# Reshaping a nanobody's interface with desulfoferrodoxin

The target is desulfoferrodoxin: MRSKIAFFRCEVCGNLVELINNGGGELVCCGKPMVKLDPNTFDASTEKHVPAAERKDGKIYVTVGSVEHPMTEEHYIEWIAVVSDDGIERIELSPGNEPKAVFRDRNNVDVYAYCNLHGLWKSSLE

The starting nanobody, numbered sequentially along its chain: QVQLVETGGGLVQPGGSLRLSCTASGFKFFEYYMNWVRQAPGKGLEWLSLISGFGRRTSYADSVKGRFTISRDNAKNTLYLQMNSLQPDDTAVYFCARNRPGSSAPSPEAFDHWGQGTQVTVSS

Structure prediction before any mutation:
């Protein structure tokens, strides 16, 4: 699951999709190929965007990031996700929420955060 | 090179409508908040409206809310301002402006590139 996860975005309308089963075809939106998102590549503050995750009390606690990200209507974290070998858990956030989420504990996870301005960010927790 | 070019200004009667366009080049248009700003004769700059990169968020100054509509077409790298119910005090030079990377602030201090402006005159 972790090594196969892929997110794609339309640069015209902003549609964001997860490709769950790759059949080898090309994803098209708004007449153009969708672009595969490569996490941690946008030129923005890593300390505010890379998810900070820790295990405690049998759960995974995620804050985005080691310095808290803004959560305004114009600039916020849209969702946080934890990906393990057996699936994905995604928690949606809204402006005014804290940039945080709590997940069930799982071994060897990748943690994703998506910023409405600055795209996809990733960290890992063994 | 970042470029912003406004078109669509002109003379219009009171109560009329006009649509401004701003064509962008030299940058990934969808990554930036875009704005409209105007300057009336002898006055300072007045921020009018902003729109997010994919158009999902818009905001308007009270002076134009309900009469003006901001939109964008990212396939054409073009920003629009539809202006309805125009009155003589809407007479101004209208500019499009791009926010600095990572900024969404609706103030001229946050804008790093501006178009040349287009004149709108509302007169009988």
């Amino acid at each position: 699951m972790r090594s196969k996860i892929a997110f794609f975005r339309c640069e015209v309308c902003g549609n964001l999709v997860e490709l769950i089963n790759n059949g080898g075809g090309e994803l098209v939106c708004c007449g153009k190929p969708m672009v595969k998102l490569d996490p941690n590549t946008f030129d923005a503050s890593t300390e505010k965007h890379v998810p900070a995750a820790e295990r405690k009390d049998g759960k995974i606690y995620v804050t985005v990031g080691s310095v808290e990200h803004p959560m305004t209507e114009e600039h916020y974290i849209e969702w946080i996700a934890v990906v393990s070998d057996d699936g994905i858990e995604r928690i949606e956030l809204s402006p005014g929420n804290e940039p945080k989420a709590v997940f069930r504990d799982r071994n060897n996870v990748d943690v994703y955060a998506y910023c409405n301005l600055h795209g996809l960010w990733k960290s890992s927790l063994e | 090179q970042v470029q912003l070019v406004e078109t669509g200004g002109g003379l219009v009667q009171p109560g009329g409508s006009l649509r401004l366009s701003c064509t962008a080049s030299g940058f990934k248009f969808f990554e930036y908040y875009m704005n409209w700003v105007r300057q009336a004769p002898g006055k300072g700059l007045e921020w009018l409206s902003l729109i997010s990169g994919f158009g999902r968020r818009t905001s308007y100054a009270d002076s134009v809310k309900g009469r003006f509509t901001i939109s964008r077409d990212n396939a054409k790298n073009t920003l629009y301002l539809q202006m309805n119910s125009l009155q003589p005090d809407d007479t101004a030079v209208y500019f499009c402006a791009r926010n600095r990377p990572g900024s969404s602030a609706p103030s001229p201090e946050a804008f790093d590139h501006w178009g040349q402006g287009t004149q709108v005159t509302v007169s009988s």

All structures and outcomes here are computed predictions, and none has been confirmed by experiment.

## CDR2 and its neighboring loops

In round 1, Phe30Tyr/Phe54Met/Arg56Phe/Gly102Thr in the binder is predicted to disfavor binding relative to the starting design. The binder's Phe54 originally lies against target Arg9 and the stretch from Glu11 to Gly14, while its Phe30 rests on target Glu11. Flexible methionine may cover that stretch less well than a flat ring, but the variant cannot be placed reliably enough to tell.

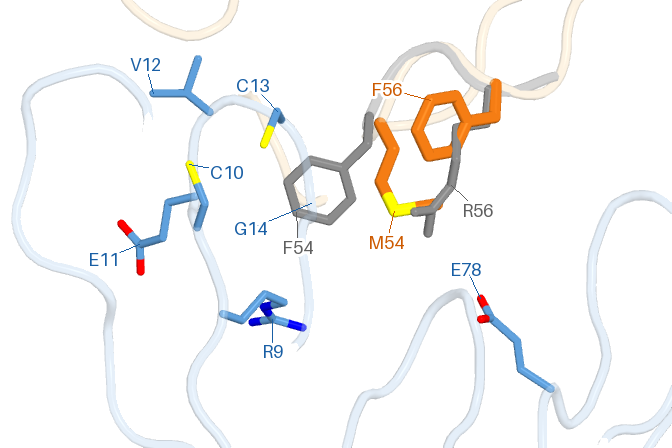
Phe54Met/Arg56Phe laid onto the earlier pose near target Arg9 to Gly14 and Glu78, with old side chains gray, new ones orange and target residues blue. The close-ups each come from a single predicted structure, whose polar contacts are dashed; only those that persist from model to model count as bonds in the text.

For Arg57Gly/Gly102Asp in round 2, predicted affinity is similar to that of the starting design, which is retained. Removing the binder's Arg57 costs hydrogen bonds to target Tyr76 and the Glu73 backbone. A new bond from the binder's Pro101 backbone to target His118 may compensate.

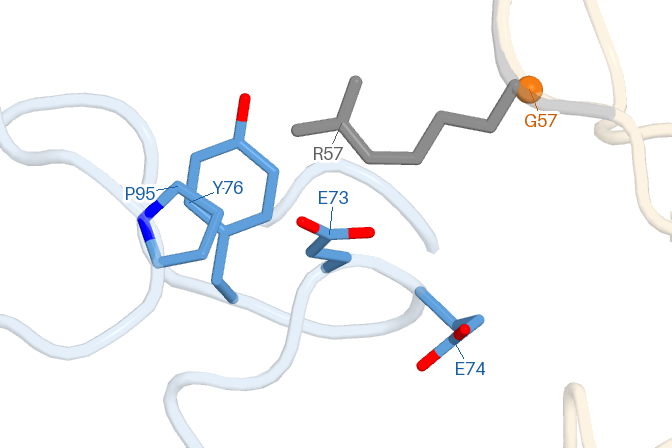
Arg57Gly beside target Glu73, Glu74 and Tyr76.

## CDR3 and the target's Glu74 loop

Once Gly102Asp/Ser104Pro is introduced in round 3, the nanobody becomes a tighter predicted binder. Ser104 rests against target Glu74, whereas Pro104 also reaches target Leu117, and Asp102 only grazes target His75 and His118. Proline's rigid, nonpolar ring plausibly suits the leucine, though its effect is not isolated. Both substitutions carry forward in the best design so far.

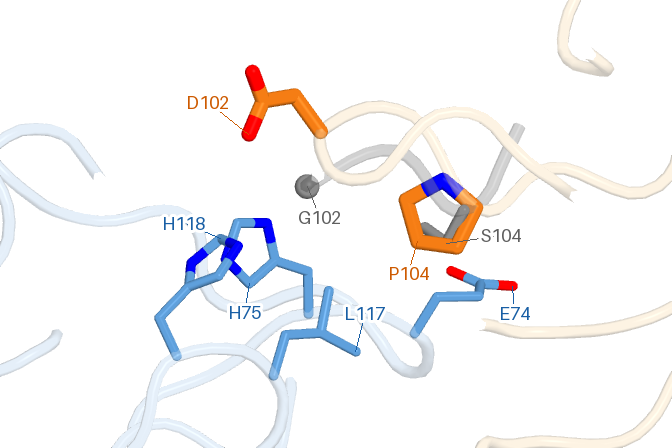
Gly102Asp/Ser104Pro beside target Glu74, His75, Leu117 and His118.

With Gly53Lys/Pro104Ser/Pro108Val/Phe111Leu in round 4, the binder is expected to hold the target more loosely than the best design so far. Lys53 and Ser104 form hydrogen bonds to the target backbone at Leu117 and Glu74, respectively. However, the binder's Tyr33 loses its bond to the target's Glu74 backbone, and binder Arg56 approaches the like-charged target Arg9, which may outweigh those gains.

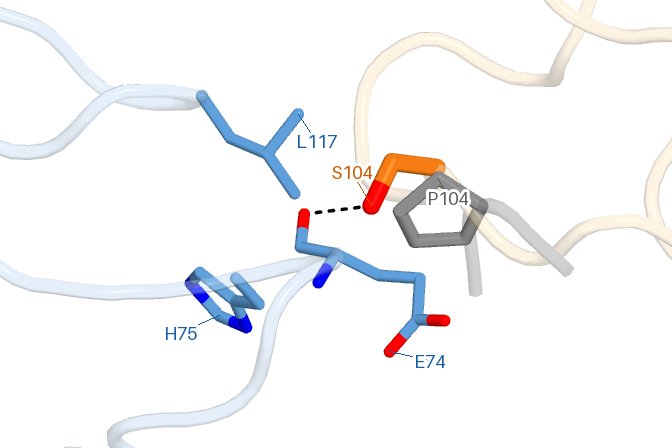
Pro104Ser beside target Glu74, His75 and Leu117.

In round 5, Glu31Arg/Asn99His/Pro104Ser disfavors modelled binding. Arg31 still rests on target Phe42 but brings a positive charge near target Arg9. Ser104 only brushes target Glu74, which also loses its salt bridge to binder Arg57. Both repulsion and poorer packing could contribute.

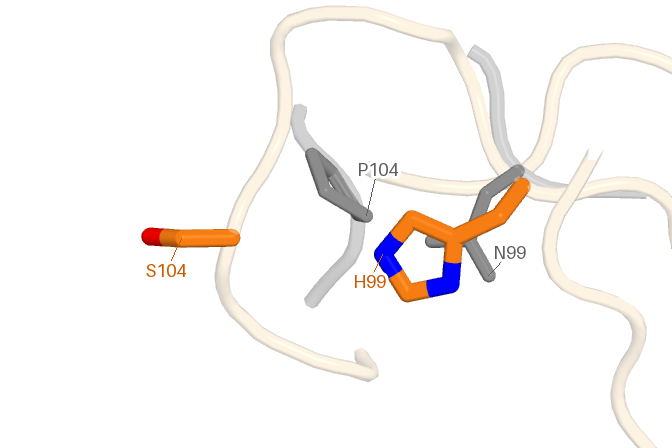
Asn99His/Pro104Ser, with the old binder laid onto the new pose and no target residue close enough to draw.

Round 6 tries Glu31Arg/Ser103Ala/Pro104Ser/Phe111Leu, and predicted affinity is lower than for the best design so far. Arg31 again sits near target Arg9, while Ala103 and Ser104 make only glancing contacts. The recurring loss of proline suggests it matters here, although other substitutions always accompany it.

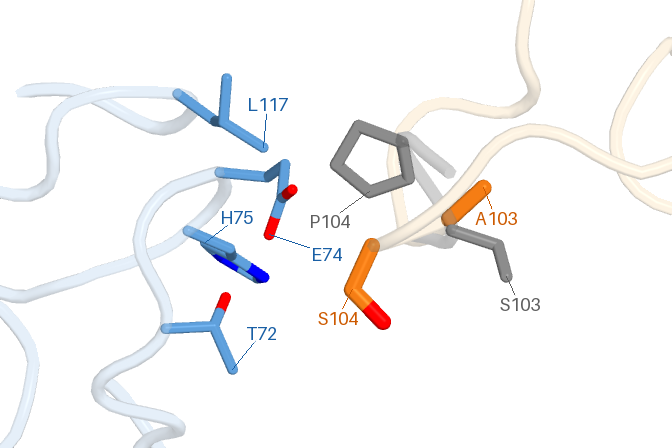
Ser103Ala/Pro104Ser beside target Thr72, Glu74, His75 and Leu117.

## The aromatic residues of CDR1 and CDR2

Once Glu31Arg/Tyr33Glu/Phe54Tyr/Pro104Glu is introduced in round 7, the nanobody becomes a far weaker predicted binder, with no dependable placement on the target. Beforehand, its Tyr33 and Pro104 both lie against target Glu74 and Leu117. Glutamates would probably repel the first and offer little nonpolar surface to the second.

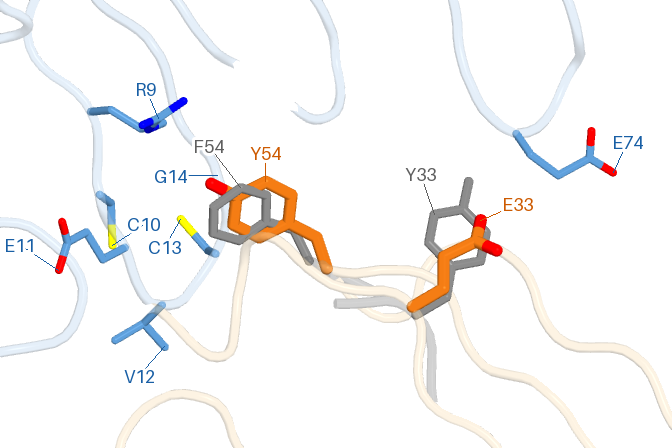
Tyr33Glu/Phe54Tyr with target Arg9 to Gly14 and Glu74.

With Phe30Tyr/Gly53Arg/Ser103Gly/Pro106Gly in round 8, the binder is modelled to bind much more loosely. Of the replaced residues, only Phe30 has a consistent contact, with target Glu11, and the variant's position is uncertain. Arginine might crowd the interface and the glycines might loosen CDR3, but the contacts do not settle this.

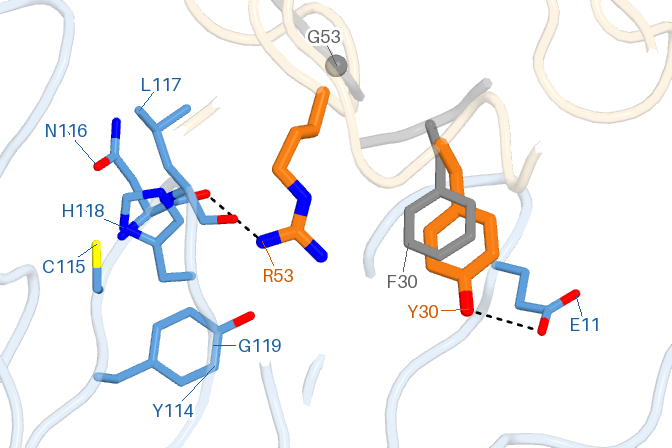
Phe30Tyr/Gly53Arg with target Glu11 and Tyr114 to Gly119.

In round 9, Phe30Tyr/Glu31Tyr/Ser52Gly/Phe111Leu is predicted to disfavor binding. The tyrosines preserve packing against target Glu11 and Phe42, and Tyr30 adds a hydrogen bond to that glutamate. Meanwhile, binder Arg57 trades its salt bridge with target Glu74 for contact with target Tyr76. These mixed changes offer no clear cause, but they show that an added hydrogen bond need not improve a design.

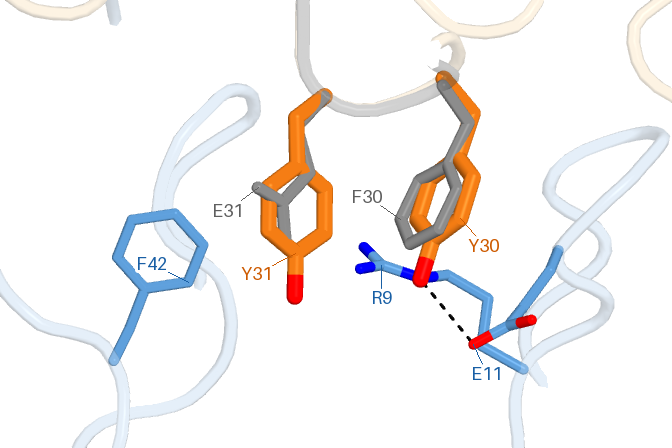
Phe30Tyr/Glu31Tyr beside target Arg9, Glu11 and Phe42.

For Glu31Gln/Phe54Leu/Arg56Asn in round 10, computed affinity is far lower than for the best design so far, still that of round 3. No trustworthy arrangement of the complex emerges. Leucine may be too small to replace the binder's Phe54 across target Arg9 and Glu11 to Gly14, though two charges also disappear.

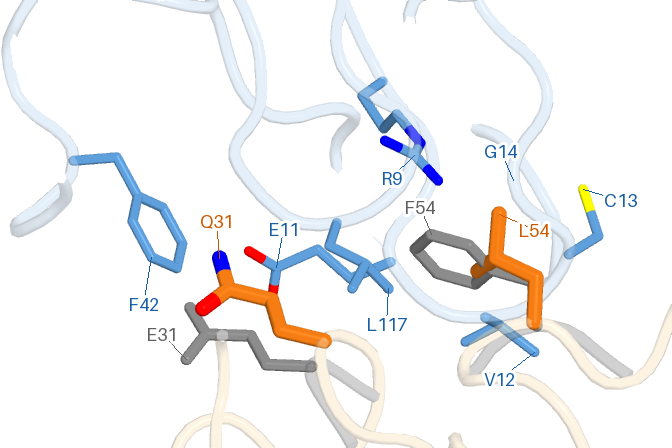
Glu31Gln/Phe54Leu with target Arg9, Glu11 to Gly14 and Phe42.

Once Gly53Asn/Phe54Trp/Arg100Asp is introduced in round 11, the nanobody is predicted to become a tighter binder, and all three substitutions carry forward. Trp54 covers the same target residues as phenylalanine with a larger ring system. Where glycine has no lasting contact, Asn53 hydrogen-bonds to the target's Asn116 backbone and rests on its Leu117. Asp100 has no regular target partner.

Other contacts rearrange. Binder Tyr33 shifts its hydrogen bond from the target's Glu74 backbone to that of Glu73, and binder Pro101 bonds through its backbone to target His75 while meeting Leu117. Target Glu74 loses its salt bridge to binder Arg57 and its packing with binder Pro104, so neither appears indispensable.

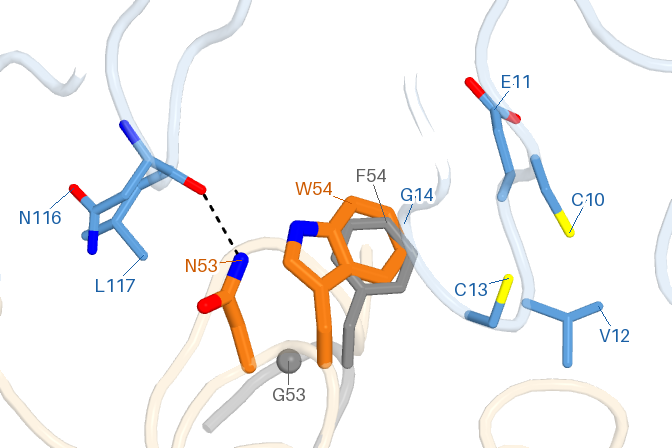
Gly53Asn/Phe54Trp beside target Cys10 to Gly14, Asn116 and Leu117.

With Phe30Asn/Gly55Ser/Ser103Ala/Ser107Thr in round 12, the binder is expected to bind more tightly, making this the best design so far. Asn30 replaces ring packing against target Glu11 with a hydrogen bond to its backbone, a role that suits a short amide. The other new residues make no persistent target contact but could influence loop shape, so the credit belongs to the set.

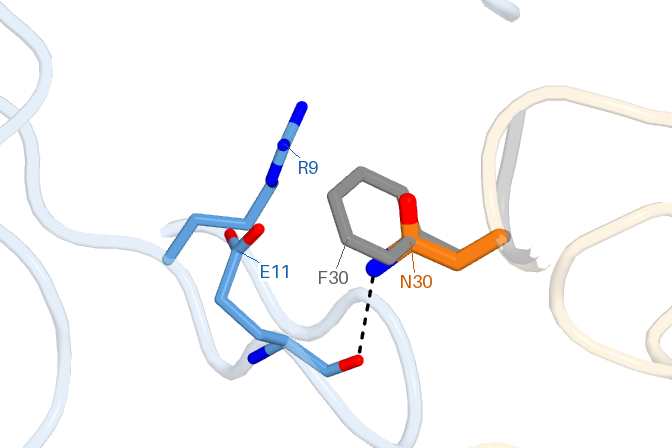
Phe30Asn beside target Arg9 and Glu11.

## Around the target's Asn116 and Leu117

In round 13, Asn53Gly/Trp54Phe/Pro106Val strongly disfavors predicted binding and leaves the binder's placement unresolved. It removes the amide that bonds to the target's Asn116 backbone, shrinks the neighboring ring and replaces Pro106, which now rests on target Glu74. Earlier designs accommodate Gly53 and Phe54, so the size of the loss may reflect Val106 or the changed surroundings.

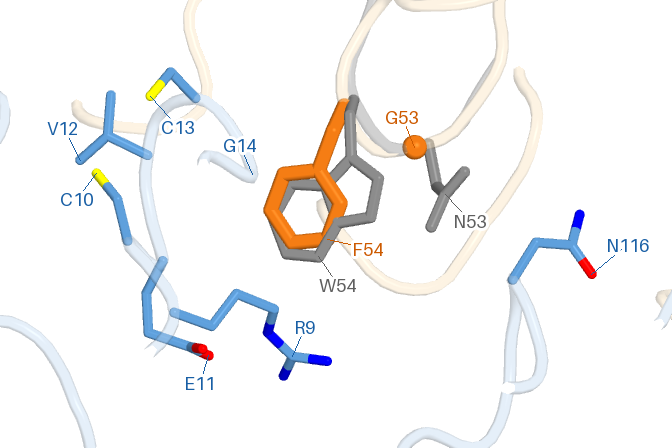
Asn53Gly/Trp54Phe with target Arg9 to Gly14 and Asn116.

Round 14 tries Tyr33Asp/Trp54Phe/Arg56Gly/Asp100Arg, and modelled affinity is far lower than for the best design so far. The binder gives up Tyr33, which bonds to target Asn116 and the Glu73 backbone, and Arg56, now in a salt bridge with target Glu78. The new contacts are uncertain, but adding an acid and removing a base probably suits this acidic patch poorly.

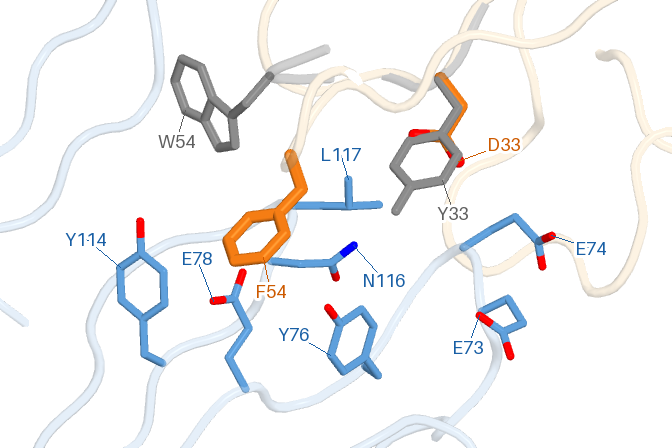
Tyr33Asp/Trp54Phe laid onto the earlier pose, with target Glu73, Glu74, Glu78, Asn116 and Leu117.

Once Tyr33Arg/Pro101Ser is introduced in round 15, the nanobody becomes a much weaker predicted binder, without a convincing bound position. Both original residues lie against target Leu117, and Pro101 also meets target His75. Their rings may provide a fit that a positive charge cannot replace, even beside the target's glutamates.

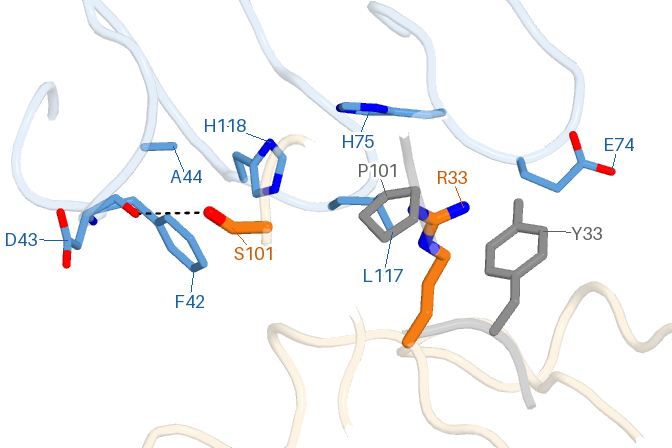
Tyr33Arg/Pro101Ser with target Phe42, Glu74, His75, Leu117 and His118.

With Tyr33Ile/Asn53Ser in round 16, the binder is computed to bind far more loosely, and its position is again unclear. Both replaced residues hydrogen-bond to target Asn116. Isoleucine's side chain cannot do so, and serine's may be too short.

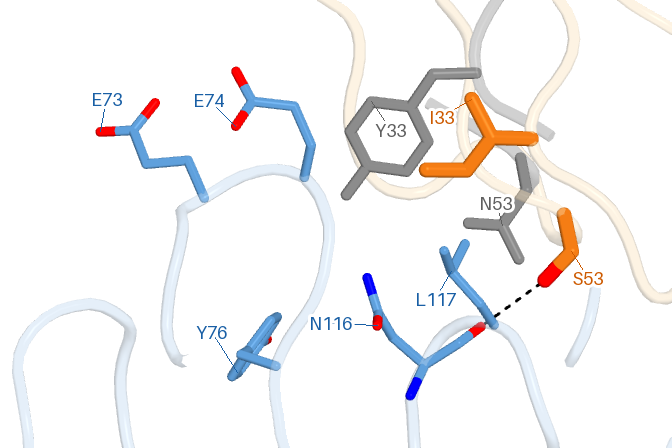
Tyr33Ile/Asn53Ser with target Glu73, Glu74, Tyr76, Asn116 and Leu117.

## The interface as a whole

The best design overall comes from round 12 and combines Phe30Asn/Gly53Asn/Phe54Trp/Gly55Ser/Arg100Asp/Gly102Asp/Ser103Ala/Ser104Pro/Ser107Thr. Its predicted binding is far better than the starting design's, with moderate confidence in the modelled interface.

Its sequence is: QVQLVETGGGLVQPGGSLRLSCTASGFKFNEYYMNWVRQAPGKGLEWLSLISNWSRRTSYADSVKGRFTISRDNAKNTLYLQMNSLQPDDTAVYFCARNDPDAPAPTPEAFDHWGQGTQVTVSS

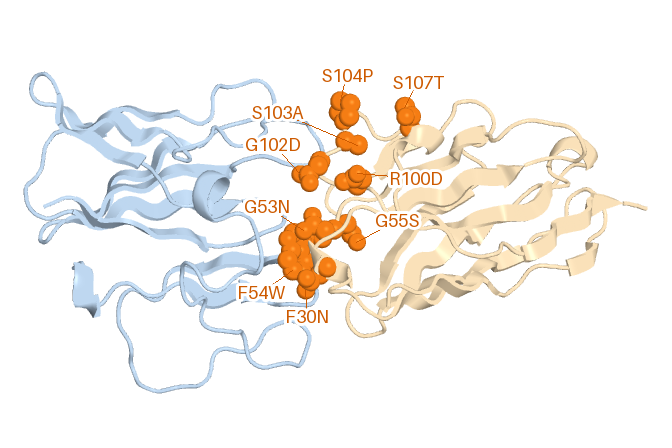
The final complex, with the target pale blue, the binder pale orange and side chains that differ from the start as orange spheres.

The predictions favor a broad aromatic ring at binder position 54, spanning target Arg9 and Glu11 to Gly14. They also favor short amides that reach the target's backbone: binder Asn30, Asn53 and the unchanged framework Asn74 bond to target Glu11, Asn116 and Val12, respectively. Binder Tyr33 and Pro101 supply rings against target Leu117, and Pro106 supplies one against target Glu74. Binder Arg56 and Arg57 pair with target Glu78 and Glu73, although an early variant tolerates losing Arg57.

The predictions argue against variants that replace the binder's Tyr33, put a nonaromatic side chain at 54, place long basic residues at 31 or 53, or remove CDR3 prolines. Because every round changes several residues, these preferences are inferred from combinations.